# Substitutions in a minibinder against an ISRSO8 orfA-like protein

The target was a putative transposase from Burkholderiales, an ISRSO8 orfA-like protein.

Target sequence: MSQGTRARYTLEFKLEAVRLVRAGQSVAAVAATLDVPAQSISNWLKAEQEGKLGGAGPLRPIGTTLGEGA

Starting binder sequence: SNISYKEIIKALLIQILNGPGEQINHAIRTIKKQVKKAKDKEELKEIKELIKKVIKKLSKRGKKKAEKQLREILKEIEKLIA

Predicted starting complex, target first:
């Protein structure tokens, strides 16, 4: 597949990685077992928390960062 | 143990079904590594069934290389269960 974008990982894969962390595994453990950079897992987790993972729903990404504790 | 190899391998199988070609190869190599670390025979049986389902989908899509590689992983799992 050509990489005109950076669609290296499917949304479903990212959601599963985030689910594993939320189920109690550390970011480091999930990254090591999936063989994915830990930074990618952290970015996906943050994006999910901000309602941005998936690219479809969030239209106000900056404001969501301030409400992280909700 | 603490790691759910079934759930890890499920994620990698999703990447095989829907991801780009280079990520399919990477996911297959990673599944092979994680299967060897999974020591619970009941979990290995569950992984085997997940892989069989994915093989059927790959066969319908004509993804013969990935299908063959997953069938080789099935043989490894059967050895580990035996």
């Amino acid at each position: 597949m050509s990489q005109g974008t950076r669609a290296r990982y499917t949304l479903e894969f990212k959601l599963e990685a985030v689910r594993l962390v939320r189920a109690g595994q550390s970011v480091a453990a999930v990254a090591a077992t999936l063989d994915v950079p830990a930074q990618s897992i952290s970015n996906w987790l943050k994006a999910e928390q901000e309602g941005k993972l998936g690219g479809a729903g969030p239209l106000r990404p900056i404001g969501t960062t301030l409400g992280e504790g909700a | 143990s603490n790691i759910s190899y079934k759930e890890i391998i499920k994620a990698l199988l999703i990447q095989i079904l829907n991801g780009p070609g280079e990520q399919i190869n990477h996911a297959i190599r990673t599944i092979k590594k994680q299967v060897k670390k999974a020591k619970d025979k009941e979990e290995l049986k569950e992984i085997k069934e997940l892989i069989k389902k994915v093989i059927k989908k790959l066969s319908k899509r004509g993804k013969k290389k990935a299908e063959k590689q997953l069938r080789e992983i099935l043989k490894e799992i059967e050895k580990l269960i035996a």

All structures and effects described here were predicted by computation, and none was measured.

## K10→E

In the starting design, K10 on the binder's first helix only grazed the target's E16. The predicted effect of swapping it for glutamate was negative, so the starting design remained the current lead. E10 made no lasting contact with the target. A likely reason is that the substitution put a negative charge near the acidic E16, where lysine had offered some attraction.

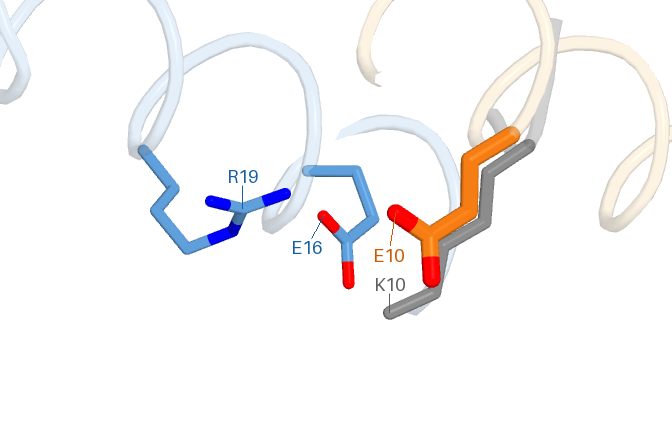
K10→E is shown with the old side chain in gray, the new one in orange and target residues E16 and R19 in blue. Here and below, any dashes link polar atoms that lie close in one sampled model; the text counts only contacts that most of the models share.

## S4→N

S4, in the binder's N-terminal loop, had only a glancing contact with target Q25. The asparagine mutant was a better predicted binder and became the current lead. N4 formed a backbone hydrogen bond with Q25, which may have helped hold this end of the binder against the target.

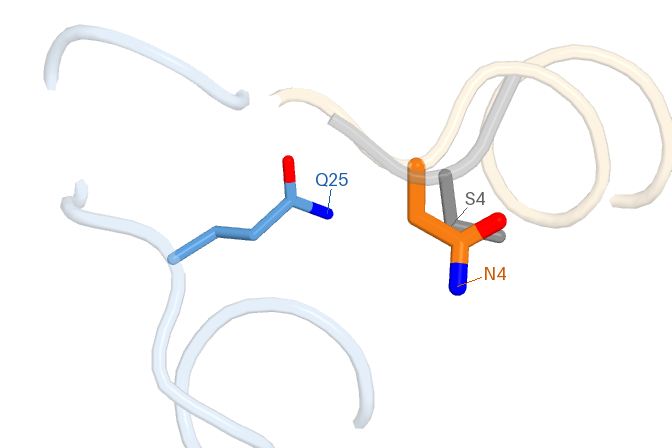
S4→N is shown beside target Q25.

## Q34→K

Q34, on the binder's second helix, rested against target T33 and hydrogen-bonded to its backbone. With lysine there, predicted binding was sharply reduced, and the mutant was dropped. The complex could no longer be modelled reliably. A neutral amide probably suits this stretch of target backbone better than a long, charged side chain does.

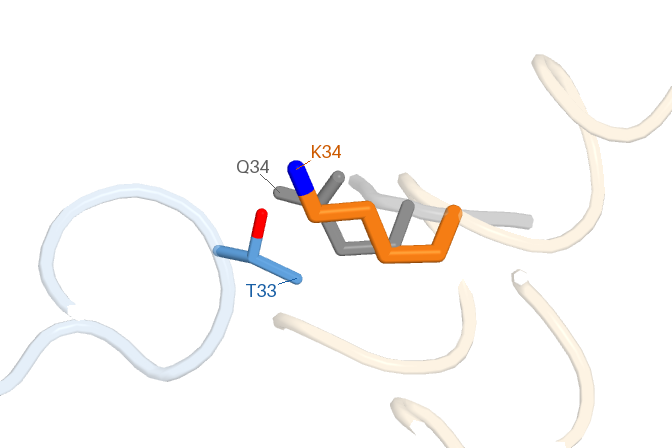
Q34→K is shown with target T33.

## N18→F

At the end of the binder's first helix, N18 lay against target T10 and hydrogen-bonded to target E12. Phenylalanine in its place was computed to be unfavorable, leaving the current lead as it was. The ring touched target T10 and T65, and binder T30 gained contact with target D35. In this background, those gains apparently did not make up for the lost hydrogen bond.

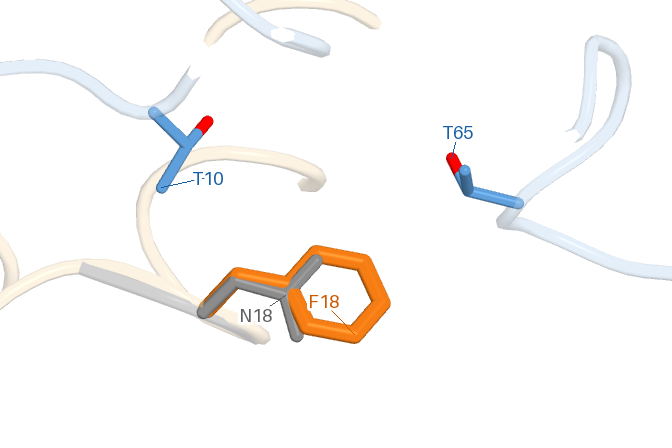
N18→F is shown with target T10 and T65, the old binder superimposed on the new pose.

## K10→R

In the current lead, binder K10 sat close to another positive residue, the target's R19. Arginine improved predicted binding and was carried forward alongside N4. R10 had the same like-charged neighbor, so the contacts do not explain the gain. Attraction to the nearby target E16 would fit both this result and the glutamate mutant, but that is conjecture.

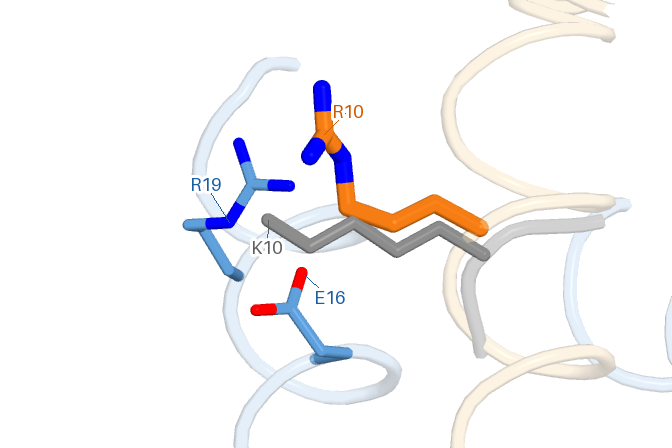
K10→R is shown near target E16 and R19.

## I3→N

I3, in the binder's N-terminal loop, leaned on target T33. The asparagine mutant was predicted to bind much worse and was discarded. Its position on the target was uncertain. Isoleucine can cover the methyl group of a threonine, and a smaller, polar side chain may have been unable to replace that nonpolar contact.

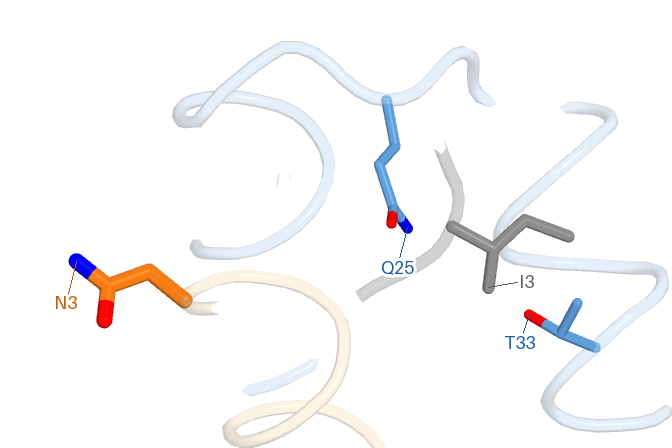
I3→N is shown with target Q25 and T33, the mutant overlaid on the earlier design's pose.

## N4→L + R10→H

Before this pair of substitutions, binder N4 made its backbone hydrogen bond with target Q25, and binder R10 lay near target R19. The predicted effect was strongly negative, so N4 and R10 stayed. No dependable binding mode emerged. Leucine may have disturbed the loop, while histidine is shorter than arginine and mostly uncharged, but their effects cannot be separated.

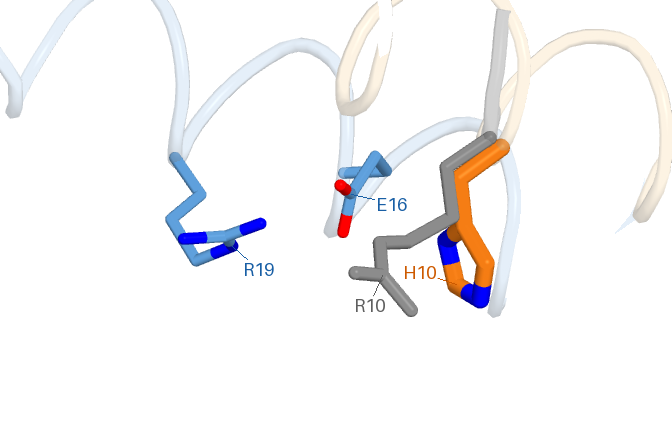
R10→H is shown with target E16 and R19.

## N18→F + P20→E

At this stage binder N18 touched target T10, with no hydrogen bond to E12, and P20, in the loop after the binder's first helix, lay against target R8. Together the substitutions were computed to be favorable, and both entered the current lead.

F18 contacted target T10, E12 and T65, while E20 had no persistent partner. Elsewhere, binder L12 reached target F13, and binder Q23 hydrogen-bonded to the backbone of target A7. In exchange, binder N4 lost its bond to target Q25, and binder I8 and Q15 lost touch with target L20 and Y9, respectively.

These scattered changes suggest that the binder settled a little differently. Since N18→F alone had been unfavorable, replacing the rigid proline may have helped accommodate the ring. However, P20→E was never tested alone, and R10 had been added in between.

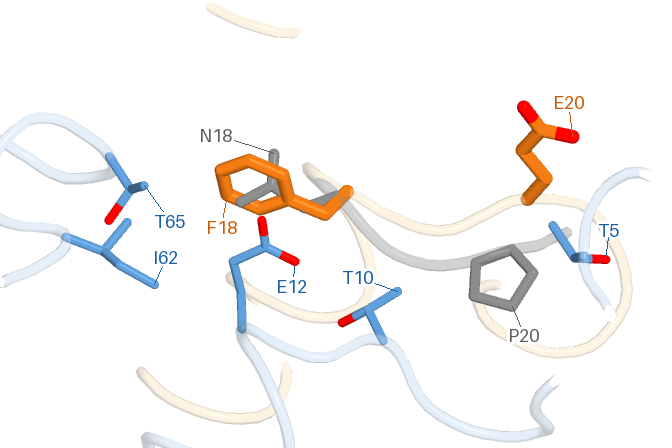
N18→F + P20→E is shown with target T5, T10, E12, I62 and T65, the old binder superimposed on the new pose.

## L12→E

L12, on the binder's first helix, nestled against the target's F13 and L34. Glutamate made this a far poorer predicted binder, and leucine was retained. The mutant could not be placed on the target with any certainty. Burying a carboxylate against hydrophobic side chains is costly, which probably contributed.

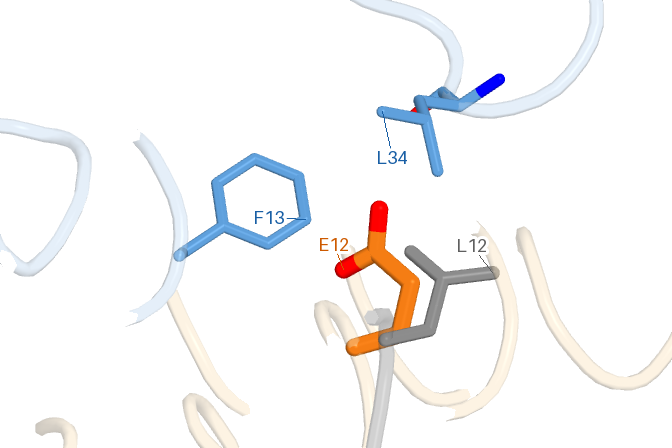
L12→E is shown with target F13 and L34, the mutant overlaid on the earlier design's pose.

## Q15→A + Q34→F

Binder Q15 hydrogen-bonded to the backbone of target R8 and T10 and to the T10 side chain, and it also touched F13. Binder Q34 still lay against target T33, bonded to its backbone. Predicted binding was greatly reduced for the double mutant, which was set aside. It gave no trustworthy model of the complex. Neither new side chain can form those hydrogen bonds, a plausible cause, although the loss cannot be assigned to either position.

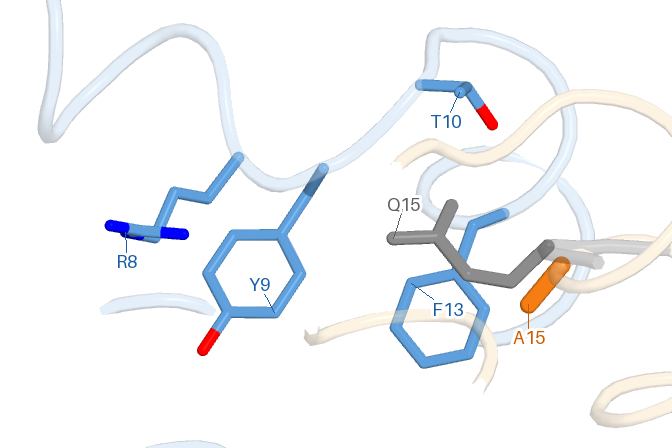
Q15→A is shown with target R8, Y9, T10 and F13.

## I3→R + E20→H

Binder I3 sat against target T33, whereas binder E20 had no regular contact. This combination was computed to be highly unfavorable and was not kept. R3 only brushed target Q25, and H20 found no stable partner. Binder L12 also lost contact with target F13, and binder H26 lost a hydrogen bond to target D35. Given the I3→N result, removing the isoleucine is the likelier cause, though H20 may have contributed.

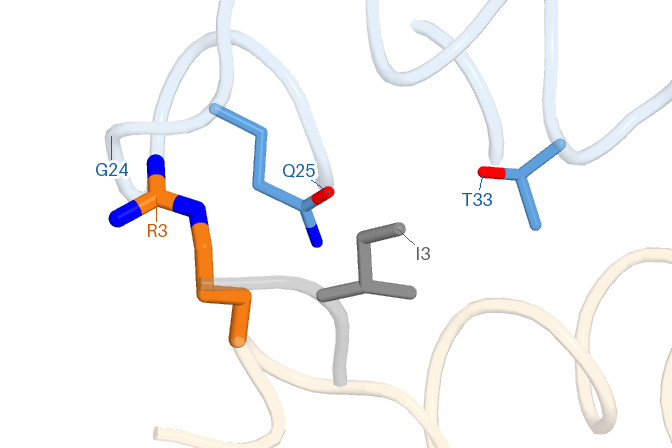
I3→R is shown with target G24, Q25 and T33.

## G19→Q

G19, just past the binder's first helix, made only faint contact with target T10. With glutamine there, the binder was predicted to bind far worse, so glycine stayed. The modelled arrangement was too uncertain to read contacts from. Glycines at helix ends often adopt backbone angles that other residues tolerate poorly, and a side chain might also have crowded the target.

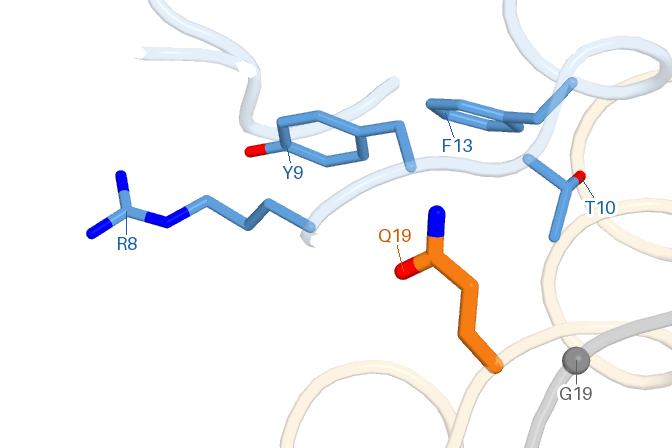
G19→Q is shown with target R8, Y9, T10 and F13.

## K33→H + Q34→N

On the binder's second helix, K33 had no consistent target contact, while Q34 touched target T33 and bonded to its backbone. The predicted effect was positive, and this mutant became the current lead. H33 likewise did not engage the target, and N34 kept the hydrogen bond without lying as closely against T33. The shorter amide may make that bond with less loss of flexibility, but no new contact explains the gain, and neither substitution can be credited alone.

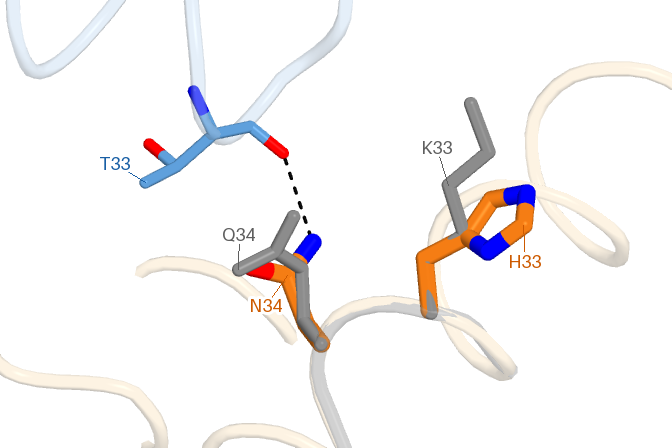
K33→H + Q34→N is shown with target T33, the old binder superimposed on the new pose.

## L12→M + K63→R

Binder L12 was seated against target F13 and L34, and K63, in a later binder loop, made no sustained target contact. The double mutant was a much poorer predicted binder and was rejected. Its placement on the target was unreliable. Position 12 is the more likely cause because it lay in the interface. If so, the site depends on leucine's branched shape as well as its hydrophobicity, but an effect of R63 cannot be excluded.

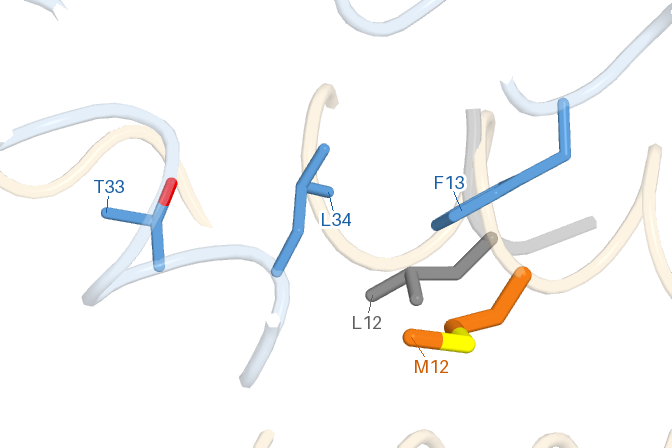
L12→M is shown with target F13, T33 and L34.

## F18→K

In the current lead, binder F18 rested on target T10 and E12. Lysine left predicted binding essentially unchanged, and F18 was kept. K18 touched the same residues, and binder N34 came into closer contact with target T33. An aromatic ring thus seemed unnecessary. Lysine's long aliphatic stem may cover similar ground, with a charge that suits E12.

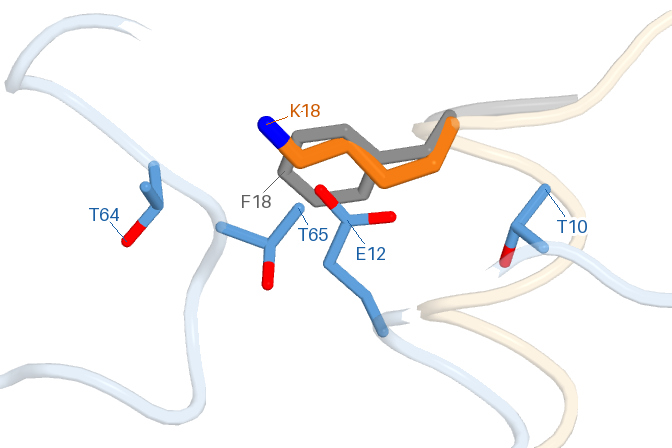
F18→K is shown with target T10, E12, T64 and T65, the old binder superimposed on the new pose.

## E20→Q

Binder E20 still lacked a regular partner on the target. The predicted effect of glutamine was about neutral, so the current lead did not change. Q20 was no more engaged, which suggests that the negative charge at this position mattered little.

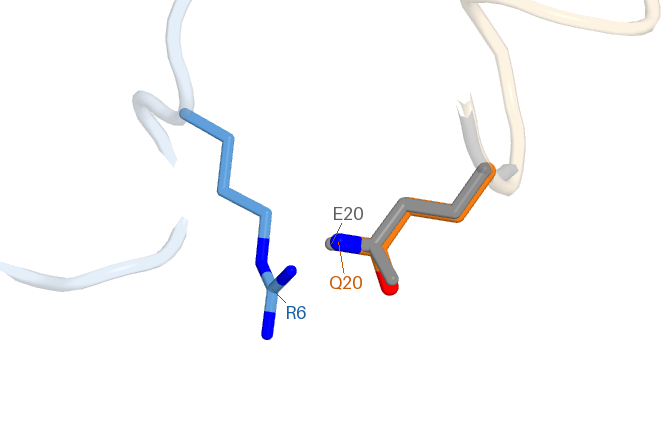
E20→Q is shown with target R6, the old binder superimposed on the new pose.

## F18→V + G19→A

Binder F18 contacted target T10 and E12, and its neighbor G19 just skimmed T10. Changing both was computed to be strongly unfavorable, and neither substitution was kept. V18 still touched T10 but no longer reached E12, while A19 remained in marginal contact with T10. Valine's short reach could be responsible, as could the loss of glycine, which would agree with G19→Q.

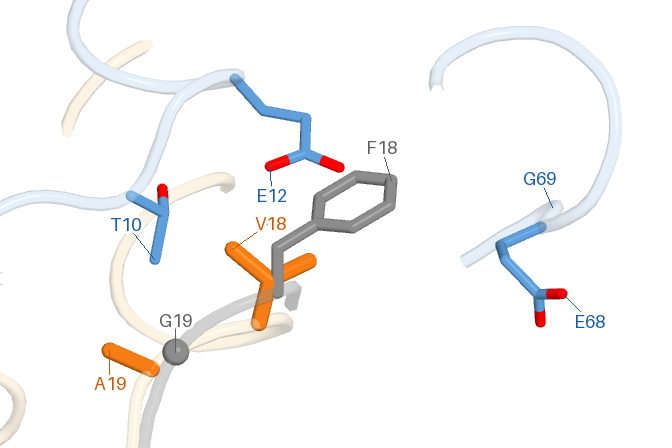
F18→V + G19→A is shown with target T10, E12, E68 and G69.

## The final design and what the target favors

The best design overall carried S4→N + K10→R + N18→F + P20→E + K33→H + Q34→N. It was predicted to bind far better than the starting design, and its interface was modelled with confidence.

Final binder sequence: SNINYKEIIRALLIQILFGEGEQINHAIRTIKHNVKKAKDKEELKEIKELIKKVIKKLSKRGKKKAEKQLREILKEIEKLIA

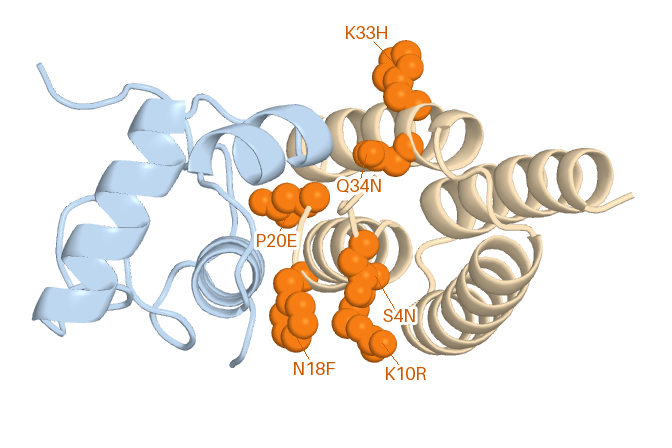
The whole final complex is shown with the target in pale blue, the binder in pale orange and the side chains that differ from the start as orange spheres.

The predictions favored a nonpolar center, with binder I3, I8, A11 and L12 covering target T33, L34 and F13, and binder I14 lying against target E12 and E16. Every mutant that replaced I3 or L12 was predicted to bind much worse, so isoleucine and leucine are the best-supported choices there.

Around that center, polar side chains bonded to the target's backbone: binder Q15 to R8 and T10, Q23 to A7, H26 to D35, and N34 to T33. Binder E7 added a salt bridge to target R19. Of these positions, only 15 and 34 were varied, and the results favored keeping glutamine at 15 and a neutral amide at 34.

Toward the edges of the interface, the predictions preferred asparagine at binder position 4, arginine at 10 and glycine at 19. Once P20 had been replaced, phenylalanine and lysine served about equally at 18, as did glutamate and glutamine at 20. The computed results argue against polar or charged residues in place of I3 or L12, an acid at 10, any side chain at 19, and removing the amides that bond to the target's backbone.